User: Which surface of the target does this minibinder cover? The target is an archaeal DUF7352 domain-containing protein.

Target sequence: MPQKIWKYPINTQDVNFVLEIPEGAKPLYFEVQRGVPTLWVLVNPKHKFEKRYFRIVGTGDIIEEDNLNYIGTIQLADGDLIFHLFECLRD

Starting binder: DKEIKKGFKDLNDEAVKTQRENPSADIFKDIKKRLLEFAEKNKKAIEKSPEFQFIFYKLLNMLDSYIKHAEQ

A model of the two together, with the target as the first chain:
């Protein structure tokens, strides 16, 4: 089966969130779509779902973790507030 | 809404500057109180805007983290 691109609006109240996405999925792009921070992911829909862990970090935030993989950056409030999306890698 | 965006920017900039220059749990708690009052004053506009909701909760989490580190 060919791969597809799925999107996930990010509307969590916490800076840490979990997505259940097909095994082996690849985060592609993190951007604001019509005012909504959104993650696009390349998936193979035949694969079973697994939990993947993500963290949103604002410029100036304290980062104590060392197992973060960068995905993308968005600008909000006309560029005055900047937020970065990471995947939290698990051992 | 330019006024709401500026309010969030000003609170963010004050918190980040305080963390960089002279961290203080009491100052961060004051900024957090002002963020909550600002959100209540602008409640209707924030409830209608996914952007403003995102900003509000992320700033709230940042301030809670700053308070925690300042108290240690």
């Amino acid at each position: 089966m060919p791969q597809k691109i799925w999107k996930y609006p990010i509307n969590t109240q916490d800076v840490n969130f979990v997505l259940e996405i097909p095994e082996g999925a690849k985060p592609l792009y993190f951007e604001v779509q019509r005012g909504v921070p959104t993650l696009w992911v390349l998936v193979n829909p035949k694969h079973k779902f697994e939990k993947r862990y993500f963290r949103i970090v604002g410029t100036g935030d304290i980062i104590e973790e060392d197992n973060l993989n960068y995905i993308g950056t968005i600008q909000l409030a006309d560029g005055d507030l900047i937020f970065h999306l990471f995947e939290c890698l698990r051992d | 809404d330019k006024e709401i965006k500026k309010g969030f920017k000003d609170l963010n900039d004050e918190a980040v500057k305080t963390q960089r220059e002279n961290p203080s749990a009491d100052i961060f708690k004051d900024i957090k109180k002002r963020l909550l009052e600002f959100a209540e004053k602008n409640k209707k506009a924030i409830e209608k805007s996914p952007e403003f909701q995102f900003i509000f909760y992320k700033l709230l989490n940042m301030l809670d983290s700053y308070i925690k580190h300042a108290e240690q």

Model: It covers a hydrophobic patch of strands, including target Pro37, Ile56, Leu76, Leu81 and Phe83, and the polar loops around it. The binder's third helix makes most of the contact, helped by its first. All structures and binding effects here are predictions from modelled interfaces, not measurements.

User: Each step starts from the running best, and every swap is in the binder. What does Glu51 to Lys do?

Model: Predicted affinity falls sharply. Glu51 lies against target Leu76 and hydrogen-bonds to the backbones of Gly35 and Ala77. The lysine variant has no reliable placement, so any explanation is tentative, but lysine cannot accept hydrogen bonds as glutamate does.

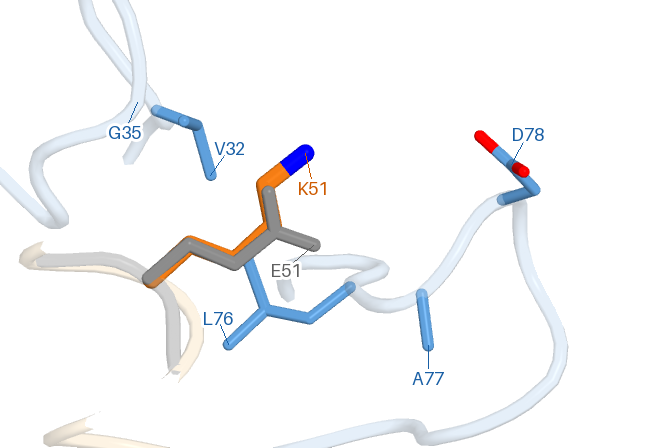
Glu51 to Lys, overlaid on the earlier pose near Gly35, Leu76 and Ala77, with the old side chain gray, the new orange and target residues blue. These views use one predicted model apiece and draw its polar contacts as dashes; only those that persist from model to model count as bonds in the text.

User: What about Lys5 to Glu, Ile55 to Val and Met62 to Arg?

Model: The trio underperforms badly in silico. Glu5 replaces a salt bridge to target Asp78 with like charges side by side, a plausible cost. Val55 still touches target Leu76 and Leu81, and Arg62 gains bonds to Asp61 and the Thr59 backbone. Their separate effects are unknown.

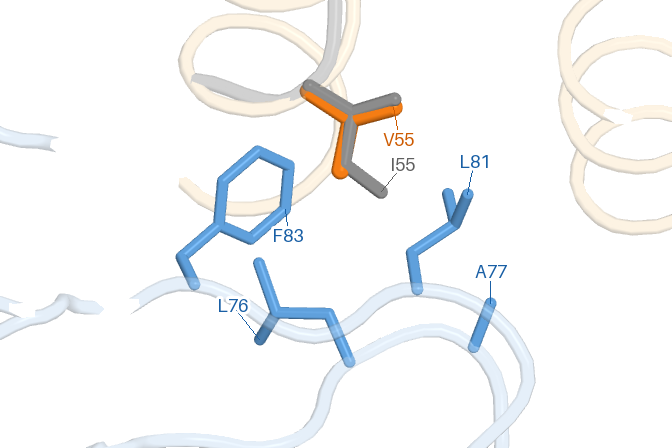
Ile55 to Val beside target Leu76 and Leu81.

User: And Tyr66 to Ile?

Model: Predicted binding is greatly reduced. Tyrosine rests on target Ile62 and hydrogen-bonds to the Gly60 backbone, whereas isoleucine only grazes Asp61. It probably lacks the reach to cover this loop.

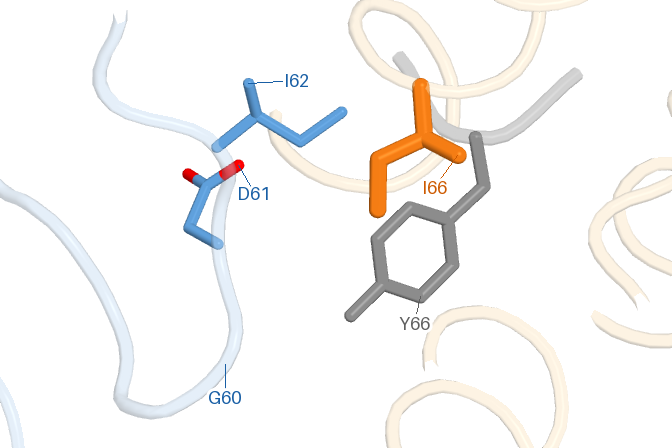
Tyr66 to Ile beside target Gly60, Asp61 and Ile62.

User: Suppose we combine Lys9 to Thr, Gln19 to Arg and Tyr57 to Ile.

Model: That is computed to be very unfavorable. Thr9 stays against target Asp80 and Arg19 settles on Ile62, but Ile57 cannot hydrogen-bond to Gln13. Binder Lys58 and Asn61 also lose their bonds to that loop's backbone, which may contribute, although Lys58 gains a salt bridge to target Asp61.

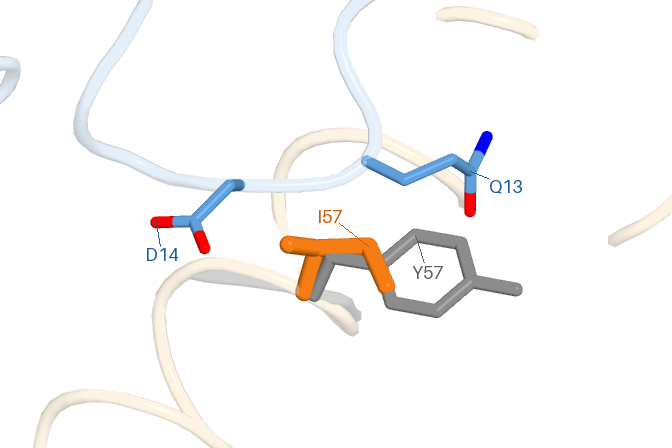
Tyr57 to Ile beside target Gln13 and Asp14.

User: How does Pro50 to Phe fare?

Model: It is predicted to impair binding. The ring keeps proline's contact with target Val36 and adds Ile10, Asn11 and Pro37, so contacts don't explain the loss. Proline may help shape the start of the third helix.

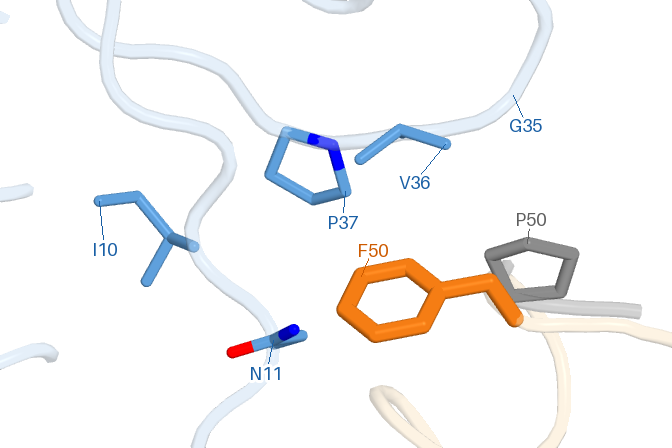
Pro50 to Phe near target Ile10, Asn11, Val36 and Pro37.

User: And Phe54 to Leu?

Model: Predicted binding is improved, making this the running best. Leucine keeps target Pro37, Ile56 and Phe83 in the hydrophobic patch but gives up Ile74 and Leu76. The gain may come from its neighbors: binder Ile55 now reaches Phe83, and Lys58 trades a hydrogen bond to the target Thr12 backbone for a salt bridge to Asp61.

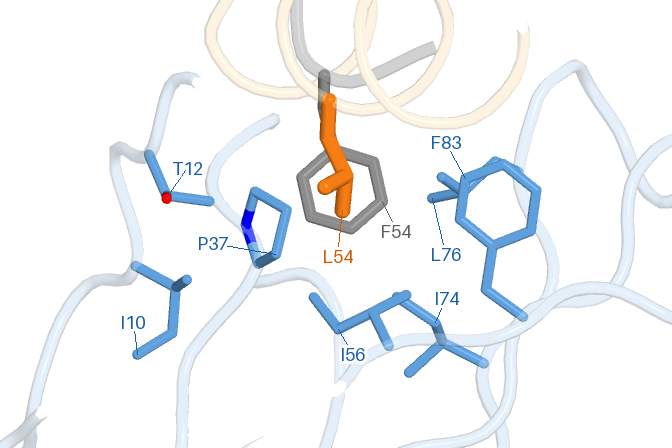
Phe54 to Leu among target Pro37, Ile56, Leu76 and Phe83.

User: With Leu54 in place, what does Lys58 to Met do?

Model: Predicted affinity falls. Methionine lies against target Val15, Ile56, Val57 and Phe83, but being uncharged it forfeits the salt bridge to Asp61, which probably matters in this design.

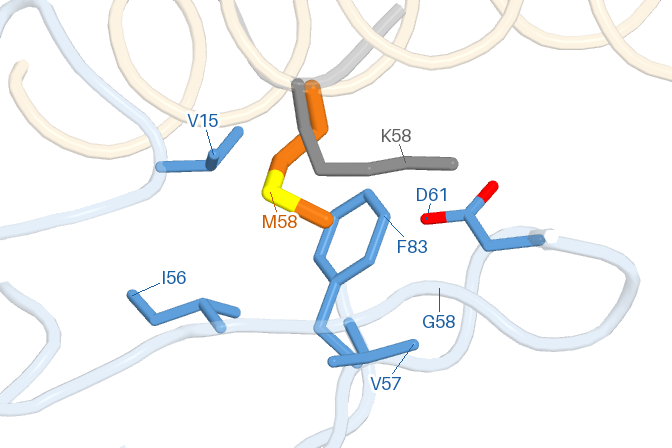
Lys58 to Met near target Val15, Ile56, Asp61 and Phe83.

User: What about Lys5 to Ala, Lys9 to His and Gln19 to Val?

Model: Together they are predicted to impair binding severely. Ala5 keeps target Ala77 but loses the Asp78 salt bridge, His9 still meets Asp80, and Val19 loses a faint contact with Ile62. Less positive charge beside the aspartates could be responsible.

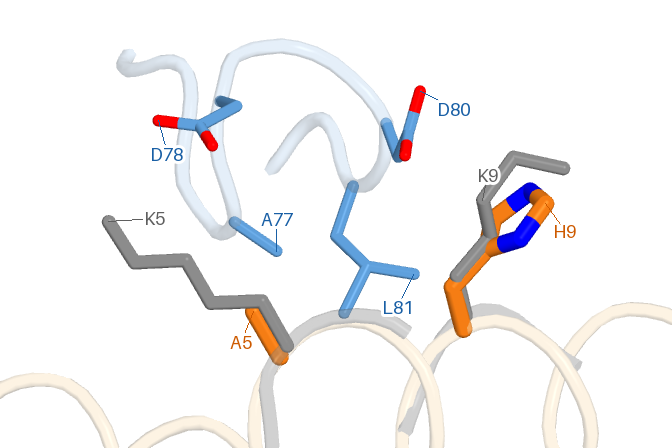
Lys5 to Ala and Lys9 to His near target Ala77, Asp78 and Asp80.

User: And Met62 to Lys?

Model: It underperforms the running best in silico. Methionine simply touches target Asp61, while lysine adds a salt bridge there and a hydrogen bond to the Thr59 backbone. Those contacts don't account for the drop, though binder Lys58 already pairs with Asp61, so the lysines may compete.

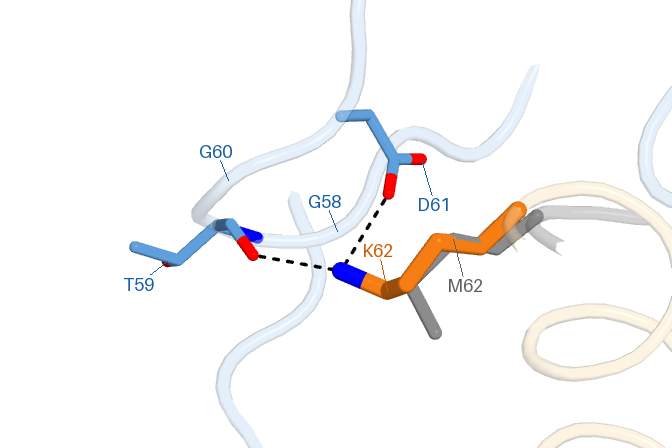
Met62 to Lys beside target Thr59 and Asp61.

User: How about Asn12 to Arg, Leu54 to Ala and Tyr57 to Gln?

Model: Predicted affinity drops steeply, and no dependable complex emerges. The original residues touch target Leu81, the hydrophobic patch and Gln13, respectively. Alanine could leave a cavity over the patch, but this step cannot single it out.

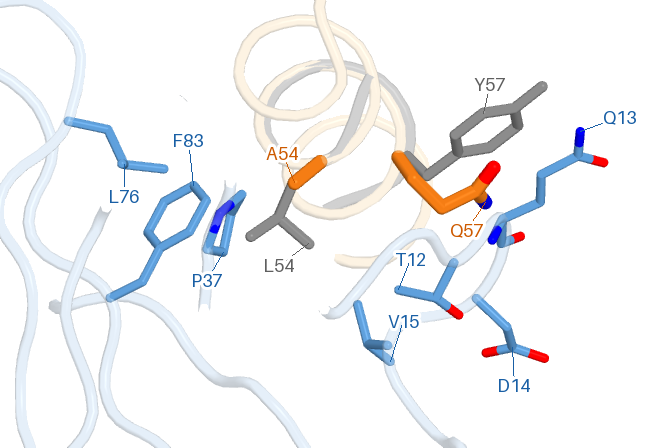
Leu54 to Ala and Tyr57 to Gln, overlaid on the earlier pose near target Gln13, Pro37 and Phe83.

User: And Asn61 to Met, Met62 to Leu and Tyr66 to Phe?

Model: The set is computed to be strongly unfavorable. Met61 keeps target Val15 and Leu62 keeps Asp61, while Phe66 stays on Ile62 but loses the hydrogen bond to Gly60. Making this stretch more hydrophobic may suit the polar rim poorly.

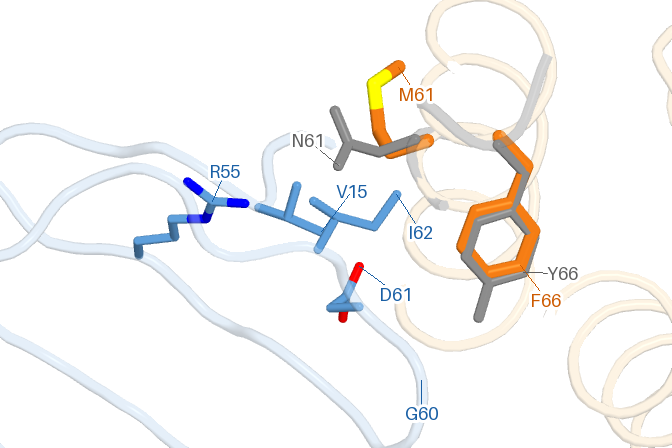
Tyr66 to Phe and Asn61 to Met near target Val15, Gly60 and Ile62.

User: What happens with Leu54 to Ile?

Model: Predicted binding is essentially unchanged, so Leu54 stays. Isoleucine keeps leucine's partners and adds target Ile10 and Thr12, while binder Glu51 loses its backbone bond to Gly35. These may cancel out.

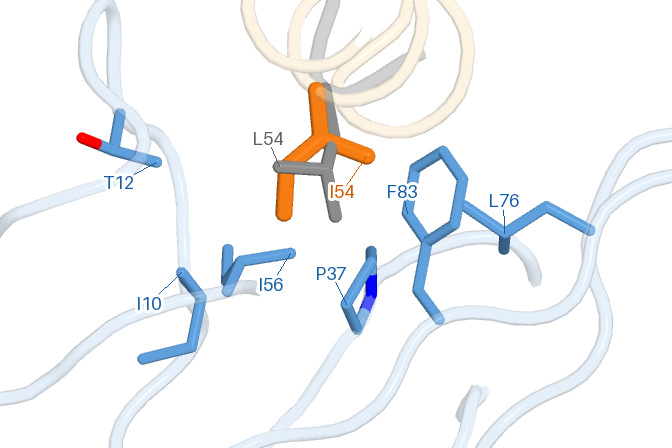
Leu54 to Ile among target Ile10, Thr12, Pro37, Ile56 and Phe83.

User: What about Leu54 to Phe, Met62 to Lys and Tyr66 to Phe?

Model: The combination outperforms in silico and becomes the running best. Phe54 regains target Leu76, Lys62 bonds to Asp61 and the Thr59 backbone, and Phe66 covers Asp61 and Ile62 without tyrosine's hydrogen bond. Binder Lys58 returns to target Thr12, perhaps leaving Asp61 to Lys62. No single swap can take the credit.

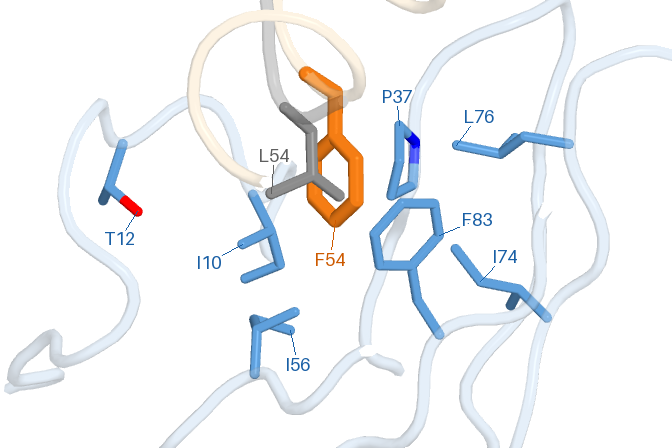
Leu54 to Phe among target Pro37, Ile56, Leu76 and Phe83.

User: From there, how do Glu51 to Met, Lys58 to Arg and Phe66 to Met fare?

Model: Predicted binding is much reduced. Met51 loses the hydrogen bond to target Ala77, and Met66 only brushes Gly60 and Ile62. Arg58 bonds to the backbones of Thr12, Gln13 and Asp14 but leaves Val15. Any of these losses could contribute.

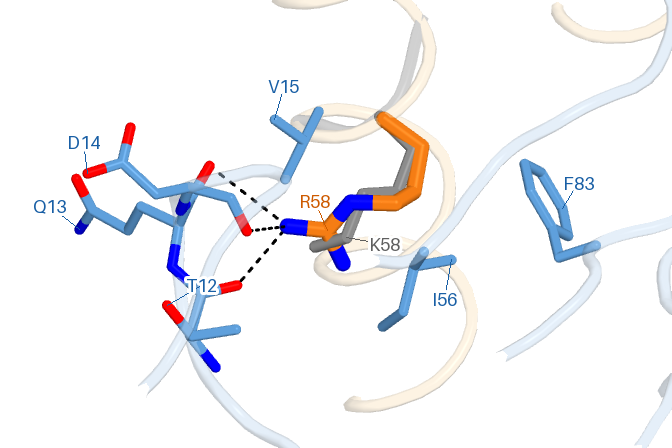
Lys58 to Arg near target Thr12, Gln13, Asp14 and Val15.

User: And Lys5 to Met, Tyr57 to Thr and Phe66 to Leu?

Model: They underperform heavily in silico, leaving the binder's position uncertain. The swaps remove the charge facing target Asp78 and the rings against Gln13 and Ile62, and their effects cannot be separated here.

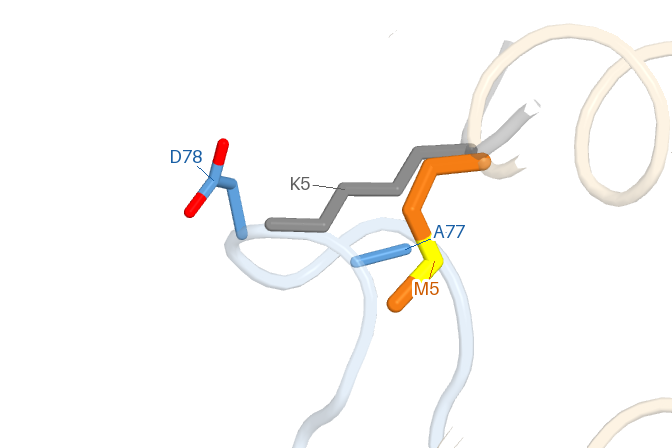
Lys5 to Met with target Ala77 and Asp78.

User: What does Phe66 to Leu do alone?

Model: Predicted affinity falls sharply. Phenylalanine covers target Asp61 and Ile62, while leucine makes no lasting contact. Together with the isoleucine result, this suggests the site needs a ring's reach and flat face.

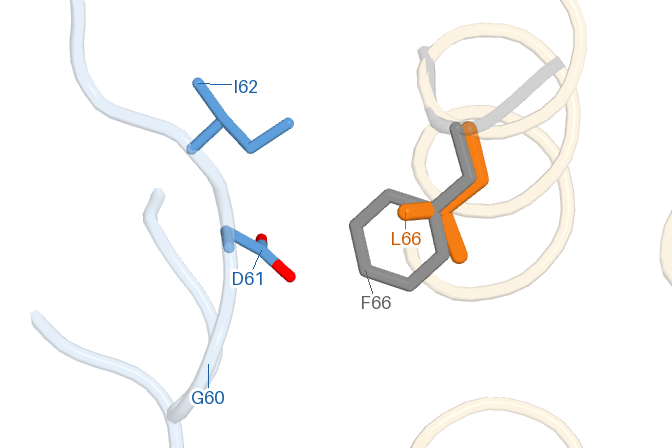
Phe66 to Leu near target Gly60, Asp61 and Ile62.

User: How about Lys5 to Thr, Lys62 to His and Ser65 to Phe?

Model: They are computed to be highly unfavorable, with no convincing arrangement of the complex. The lysines that pair with target Asp78 and Asp61 are gone, and a bulky ring replaces a serine that skims Ile62. Lost charge or crowding could be the cause.

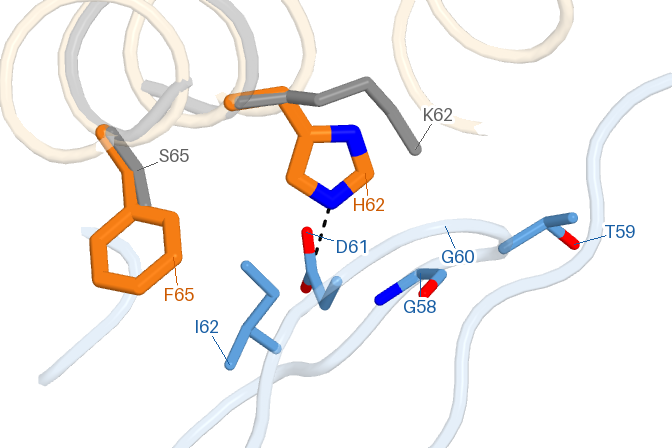
Lys62 to His and Ser65 to Phe near target Thr59, Asp61 and Ile62.

User: And Asn12 to Leu?

Model: Predicted binding is reduced. Both side chains touch target Leu81 and binder Phe66 even gains Gly60, so the contacts offer no clear reason.

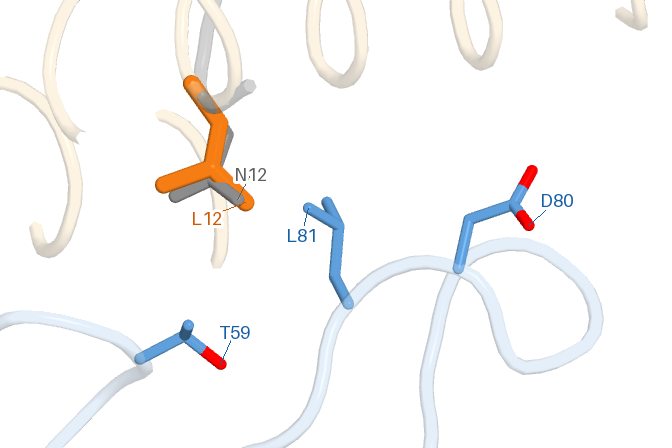
Asn12 to Leu near target Asp80 and Leu81.

User: What does Lys58 to Met do in this background?

Model: Here it is predicted to improve binding and is carried forward. Methionine gives up the hydrogen bond to target Thr12 but keeps Val15, Ile56 and Phe83, hydrophobic partners that suit an uncharged chain. Unlike in the earlier step, no salt bridge is sacrificed, since Lys62 holds Asp61. That may explain the reversal.

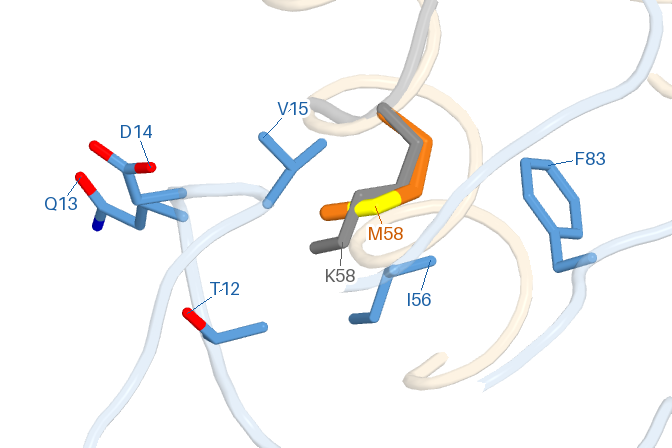
Lys58 to Met near target Thr12, Val15, Ile56 and Phe83.

User: Which design is best overall?

Model: That one, with predicted binding far better than at the start and a confidently modelled interface. Its net swaps are Lys58 to Met, Met62 to Lys and Tyr66 to Phe.

Final binder: DKEIKKGFKDLNDEAVKTQRENPSADIFKDIKKRLLEFAEKNKKAIEKSPEFQFIFYMLLNKLDSFIKHAEQ

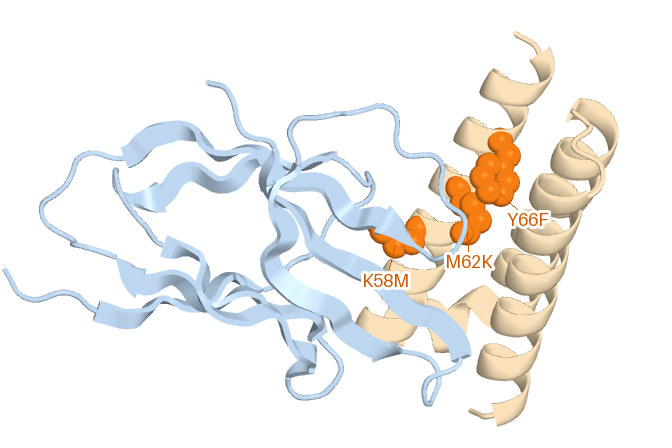
The final complex, with the target pale blue, the binder pale orange and side chains that differ from the start as orange spheres.

User: So what does this target want from a binder?

Model: The predictions favor a hydrophobic center, with binder Phe54, Ile55 and Met58 covering the patch around target Ile56, Leu76 and Phe83. Position 54 can also take leucine or isoleucine, while Met58 is favored only in the design where Lys62 pairs with target Asp61. Position 66 needs an aromatic ring over target Ile62.

At the rim, they favor keeping binder Pro50, Asn12 and the hydrogen-bonding Glu51. Lys5 opposite target Asp78 and Tyr57 and Asn61 along the Gln13 loop also look worth keeping, though they change only in groups. Avoid aliphatic side chains at 66, lysine at 51, and assuming that extra contacts mean higher predicted affinity.